The starting design is a nanobody modelled against a DNA-binding protein from Pedobacter. Every structure and outcome here comes from computational prediction, and no binding has been measured.

Target sequence: MTKLGEYLAKRSVSKATLAKKTGITKQRLNDLTLKDNARPMGFELYLIALAIEAEVVEMNKFLYGHLKLKEEMEG

Starting nanobody: QVQLVQSGGGLVQAGGSLRLSCAASVRISDLFVMGWYRQAPGKQRELVADIFSSGLTKYADSGKGRFTISRDNAKNTVYLQMNRLKPEDTAVYYCHASEEWDSDDPAWGQGTQVTVSS

Co-folded model of the target and the binder:
Amino acid sequence: MTKLGEYLAKRSVSKATLAKKTGITKQRLNDLTLKDNARPMGFELYLIALAIEAEVVEMNKFLYGHLKLKEEMEG
Amino acid sequence: QVQLVQSGGGLVQAGGSLRLSCAASVRISDLFVMGWYRQAPGKQRELVADIFSSGLTKYADSGKGRFTISRDNAKNTVYLQMNRLKPEDTAVYYCHASEEWDSDDPAWGQGTQVTVSS
Repeated sequence: MTKLGEYLAKRSVSKATLAKKTGITKQRLNDLTLKDNARPMGFELYLIALAIEAEVVEMNKFLYGHLKLKEEMEG
Repeated sequence: QVQLVQSGGGLVQAGGSLRLSCAASVRISDLFVMGWYRQAPGKQRELVADIFSSGLTKYADSGKGRFTISRDNAKNTVYLQMNRLKPEDTAVYYCHASEEWDSDDPAWGQGTQVTVSS
């Protein structure tokens, strides 16, 4: 499962309700939560955050907080 | 089709412990989620505990601190350890599994009666 899948599972989010609120299909939500290569779009993540009343920054840190800027790498 | 076979359960005195088991017909590392729901007579089926493919666990408040969900990938089996059981825990416990998040058609086990006497 993806980091988005983990995030949504922890918050007990209903897939049907999320799909209705965001306009993202259930199949697309399945892909985003199961497949690492599904590549969520920025607007999808924003709509998901709004629908579940999550803070956008907190959610983004959970999903991508492992990433580093190239200039922070020593070398 | 994922098939789930439950074992464990039975009659126990209040304060006692039971361990429920649920064996899957597929590798449990390939499942998005496995876990337990329970249903007391005249009540709706309610979540007890889930374990996700990542190892993340989630517990309902009613059993939090007393129940522990775990898995053994080699045996394709998930366990629910229930400690300090109360009469309120009396219910039929159903194992469930799904290959996807919040599935409309999860697999269910046959059910296991747990009865806690005072």

Numbering is sequential along each chain rather than by an antibody scheme. In the binder's CDR1 loop, Phe32 rests against target Met1 and Leu34. In CDR2, Phe52, Ser54 and Leu56 together cover target Met1, Ala9 and Lys10, while Lys58 hydrogen-bonds to target Ser12. In CDR3, Glu100, Trp101 and Asp102 gather around target Lys15, and Asp104 pairs with target Lys26.

What happens when CDR3 takes E100Y and W101Y together? The pair is predicted to strengthen binding, and this design becomes the reference, the best so far, on which the next trial builds. Glu100 forms a salt bridge with target Lys15 and a hydrogen bond with Asn30; Tyr100 gives these up and lies against target Asn30 and Leu34. Tyr101 loses the tryptophan's contacts with target Ser14, Leu18 and Leu29, but reaches Ala9 and adds a hydrogen bond to the Leu8 backbone while keeping those to Val13 and Lys15. Binder Phe32 shifts from target Leu34 to Thr33. The new packing and bonding may outweigh the lost salt bridge, though this trial cannot credit either substitution alone.

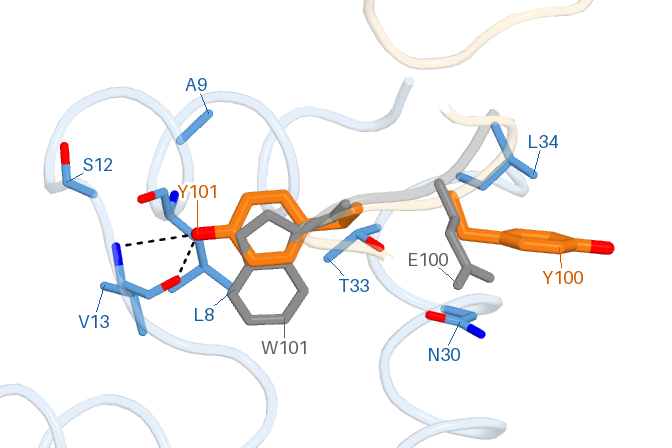
E100Y and W101Y, with old side chains gray, new ones orange and target residues, including Leu8, Val13, Asn30 and Leu34, blue. Dashes in these pictures mark polar contacts in a single prediction; the text counts only contacts that most of the models share.

What does removing a hydroxyl with Y101F do? It is predicted to weaken binding sharply, leaving no reliable model of the complex. Phenylalanine keeps the ring but cannot form tyrosine's side-chain hydrogen bonds to the backbone of target Leu8 and Val13, which suggests that these help anchor the loop.

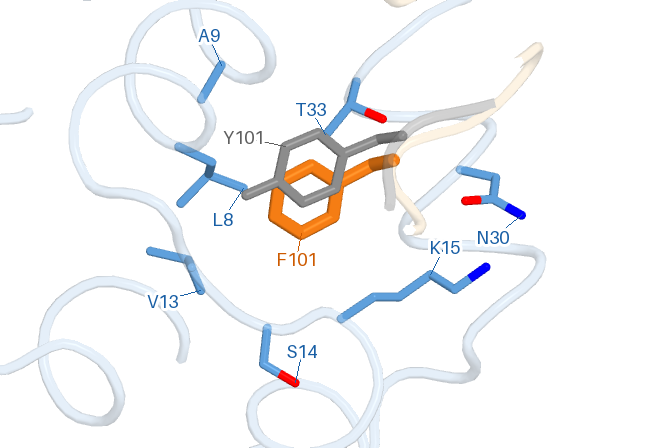
Y101F beside target Leu8, Val13 and Lys15.

How does L56W, a larger side chain in CDR2, fare? This substitution is predicted to strengthen binding and joins the reference. Leu56 touches only target Lys10, whereas Trp56 spreads across Met1, Ala9 and Lys10. The broad ring probably buries enough surface to offset the loss of a hydrogen bond from binder Lys58 to the target's Ala9 backbone.

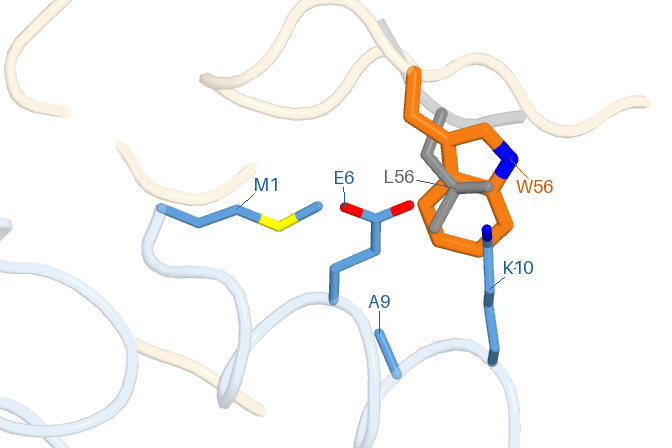
L56W with target Met1, Glu6, Ala9 and Lys10.

What about S53I, in the same loop? It is predicted to strengthen binding, so it too is carried forward. Ser53 hydrogen-bonds to the backbone of target Met1; Ile53 instead nestles against Met1 and Leu34, nonpolar residues that plausibly suit a branched hydrocarbon. Elsewhere, binder Lys58 gains hydrogen bonds to target Ser12 and the Ala9 backbone, while binder Phe32 loses touch with target Gly5.

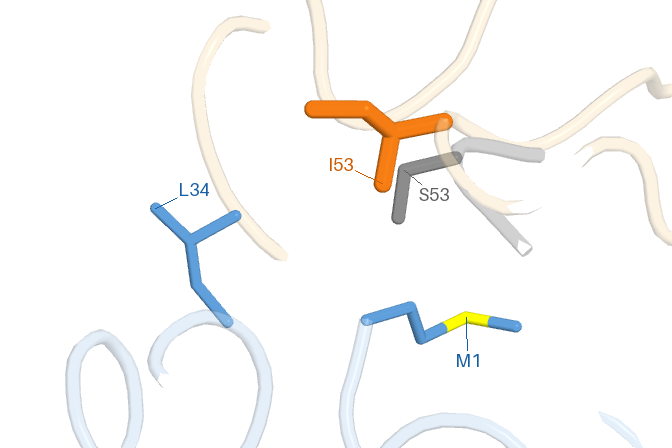
S53I next to target Met1 and Leu34.

What follows from Y100F in CDR3? Predicted binding is about the same, and the reference keeps Tyr100. Either ring lies against target Asn30 and Leu34, so this hydroxyl seems dispensable. The same chemical change can thus have very different effects at neighbouring positions.

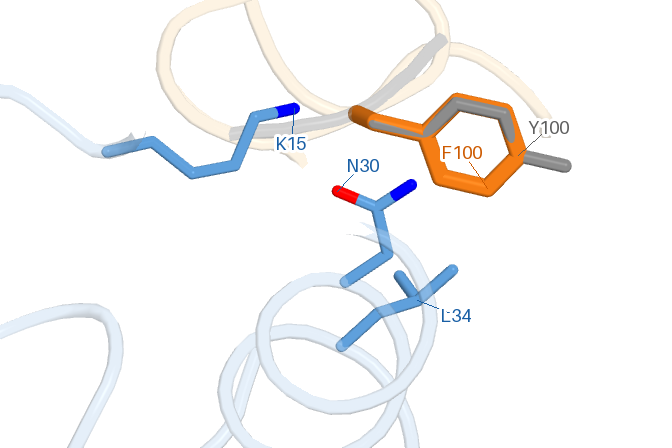
Y100F with target Lys15, Asn30 and Leu34.

What if D104A trims an acidic side chain in CDR3? That is predicted to weaken binding greatly, and Asp104 stays. Alanine cannot reproduce the salt bridge to target Lys26, and the nanobody finds no convincing placement, so the charge pair likely helps hold it in position.

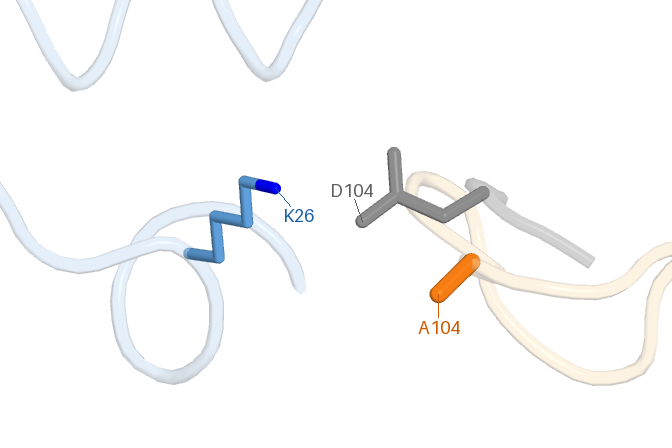
D104A laid onto the earlier design's pose, near target Lys26.

How does Y101W, restoring the original residue, turn out? The reversal is predicted to weaken binding severely, with no dependable pose. Tryptophan is bulkier and lacks the hydroxyl that can link to the backbone of both target Leu8 and Val13. Yet it sits at this site in the starting design, so its fit may depend on the surrounding binder residues, which have since changed.

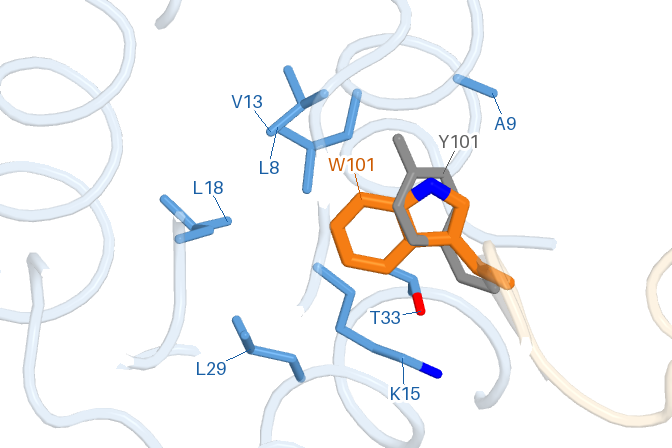
Y101W among target Leu8, Val13, Leu18 and Leu29.

What does M34I do in the binder's CDR1? It leaves predicted binding essentially unchanged and is not adopted. Neither methionine nor isoleucine makes lasting contact with the target, and the nanobody apparently accommodates either nonpolar residue.

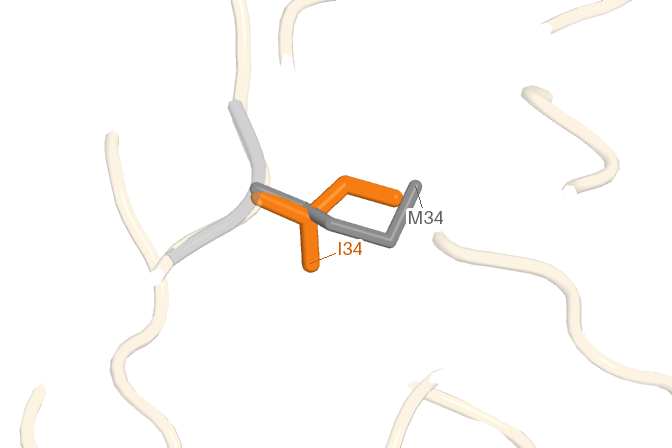
M34I, with no target residue near enough to draw.

What comes of putting proline into CDR3 with D102P? The trial is predicted to weaken binding by a wide margin, and the arrangement of the complex becomes uncertain. Asp102 leans on target Lys15 and hydrogen-bonds to its backbone. Proline removes the carboxylate and restricts the loop's shape, and either change could be responsible.

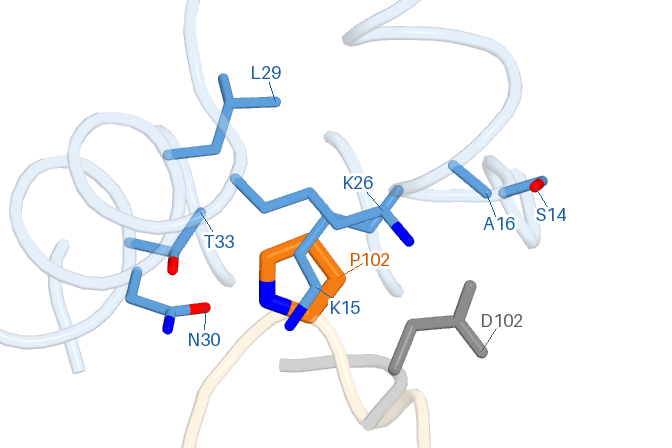
D102P laid onto the earlier design's pose, near target Ser14, Lys15 and Ala16.

How does a smaller ring in CDR2, W56F, compare? Predicted binding holds roughly level, and Trp56 remains in the reference. There the tryptophan touches target Met1, Glu6, Ala9 and Lys10, and phenylalanine retains all but Ala9. Given the earlier gain over leucine, an aromatic face appears to matter more than its exact size.

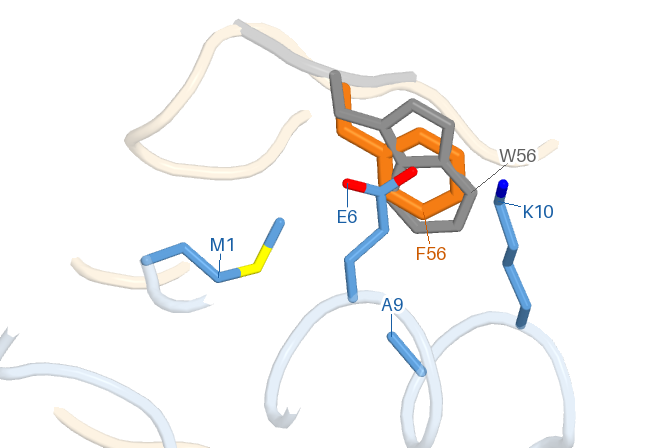
W56F against target Met1, Glu6, Ala9 and Lys10.

And S54A, close by in CDR2? It is predicted to weaken binding drastically, yielding no trustworthy pose. Ser54 simply rests against target Met1, which does not explain so large an effect. Its hydroxyl might support the loop's shape, but that is conjecture.

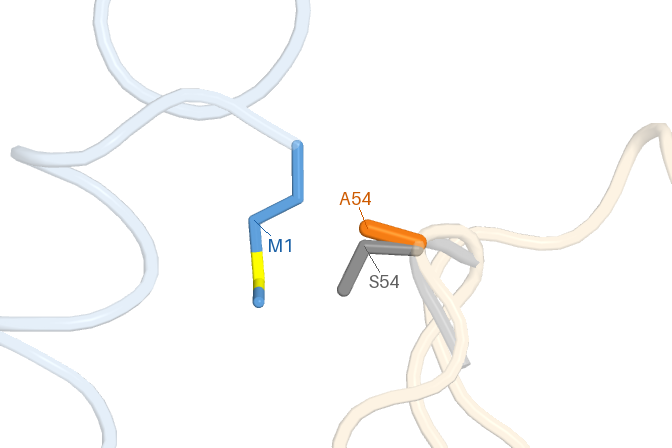
S54A laid onto the earlier design's pose, beside target Met1.

What happens when Y101V exchanges a ring for a short, branched side chain? Valine is predicted to weaken binding greatly, and no clear binding mode emerges. It probably cannot span the surface that tyrosine covers, from target Leu8 and Ala9 to Thr33, and its side chain offers no hydrogen bond.

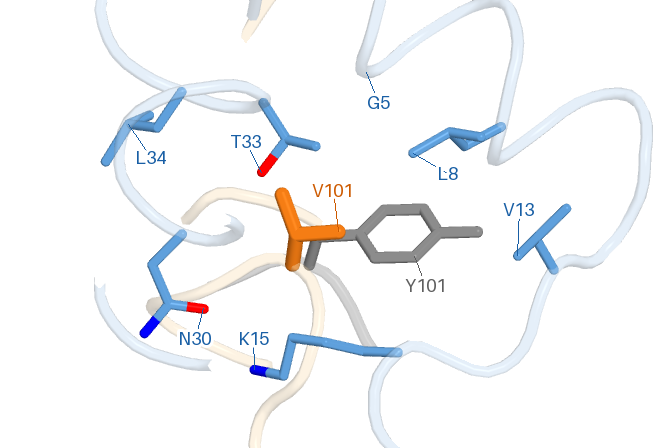
Y101V laid onto the earlier design's pose, among target Leu8, Val13 and Thr33.

What about turning an acid into its amide with D104N? This is predicted to weaken binding sharply, with the nanobody no longer reliably placed. Asparagine is close to aspartate in size and can hydrogen-bond, but forms no salt bridge with target Lys26. Together with the alanine result, this points to the negative charge as the useful feature.

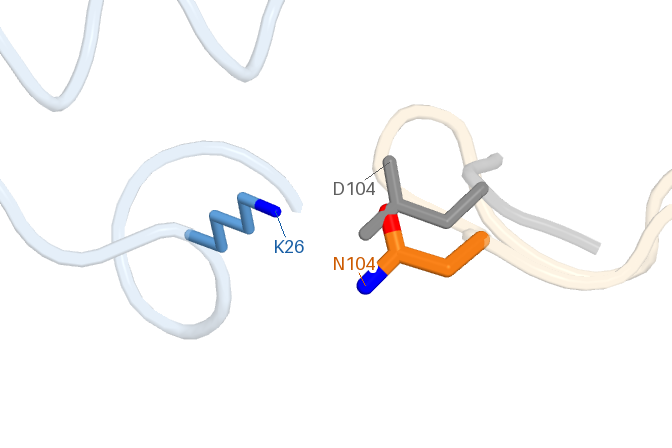
D104N laid onto the earlier design's pose, near target Lys26.

How does Y101E, which adds a negative charge near target Lys15, fare? Glutamate is predicted to weaken binding severely and gives no credible complex. It lacks tyrosine's ring, and its carboxylate cannot donate a hydrogen bond to the backbone of target Leu8 or Val13. Burying a charge among those nonpolar side chains may cost more than the nearby lysine repays.

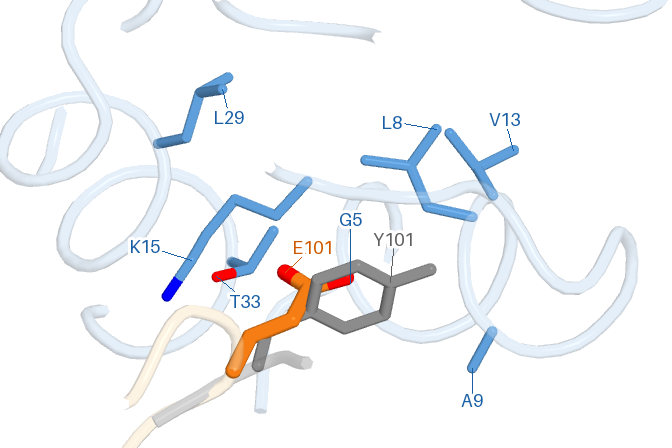
Y101E laid onto the earlier design's pose, with target Leu8, Val13 and Lys15.

What do L31F and M34I do together in CDR1? The combination is predicted to weaken binding greatly, and neither is kept. Neither position steadily touches the target before or after, so the contacts offer no explanation. Since M34I alone is neutral, suspicion falls on L31F or on the pairing, perhaps through altered packing within the nanobody.

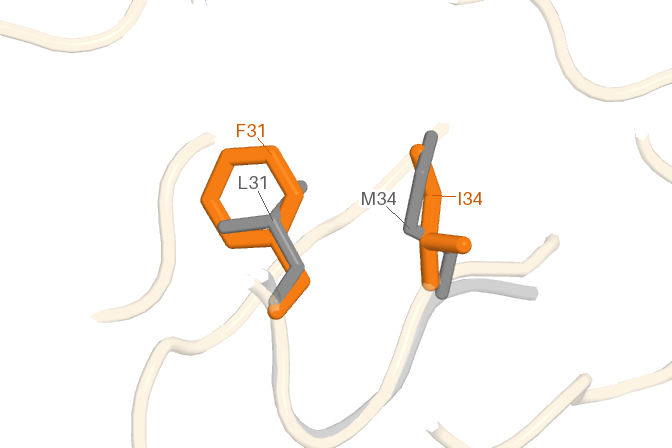
L31F and M34I, with no target residue near enough to draw.

What results from Y101H, a smaller, polar ring? Histidine is predicted to weaken binding by a large margin, leaving the pose unresolved. Although it can donate a hydrogen bond, it is probably too short to reach the backbone of target Leu8 and Val13 as tyrosine does.

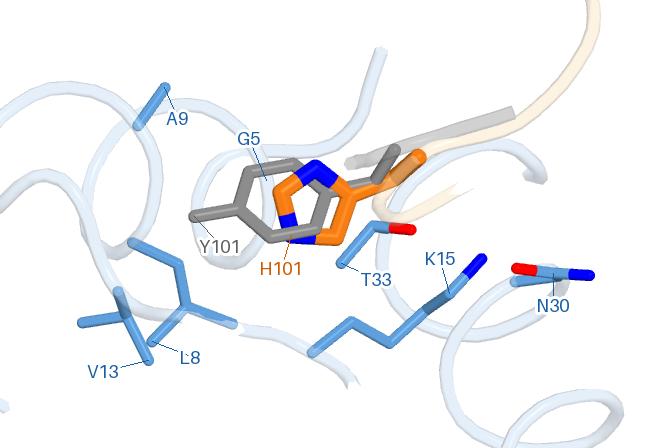
Y101H laid onto the earlier design's pose, among target Leu8, Val13 and Lys15.

The best design overall is therefore the reference carrying S53I, L56W, E100Y and W101Y. Its interface is modelled with confidence, and it is predicted to bind far more strongly than the starting nanobody.

Final sequence: QVQLVQSGGGLVQAGGSLRLSCAASVRISDLFVMGWYRQAPGKQRELVADIFISGWTKYADSGKGRFTISRDNAKNTVYLQMNRLKPEDTAVYYCHASEYYDSDDPAWGQGTQVTVSS

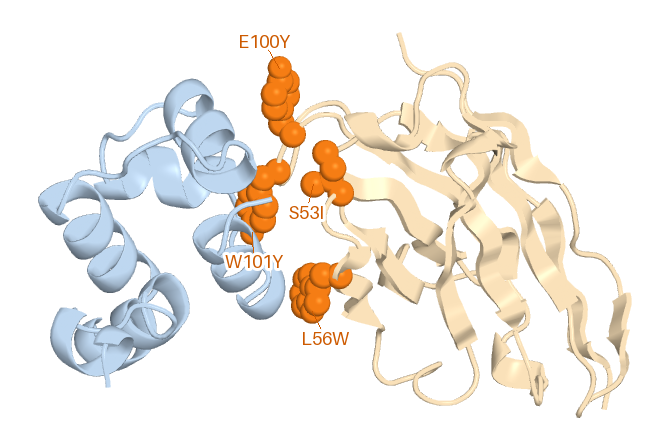
The final complex, with the target pale blue, the binder pale orange and side chains that differ from the start as orange spheres.

What, then, does this target want from a binder? In CDR3, the predictions favor tyrosine at 101, combining ring packing with hydrogen bonds to the backbone of target Leu8 and Val13. They also favor tyrosine or phenylalanine at 100 against target Asn30 and Leu34, aspartate at 102 by the backbone of target Lys15, and negatively charged aspartate at 104 opposite target Lys26.

In CDR2, they favor nonpolar isoleucine at 53 against target Met1 and Leu34, serine at 54, and an aromatic ring at 56 over target Met1, Glu6 and Lys10. Binder Phe32, Phe52 and Lys58 complete the interface, though no trial varies them. The predictions argue against replacing Tyr101, neutralizing Asp104, placing proline at 102 or alanine at 54, and combining L31F with M34I.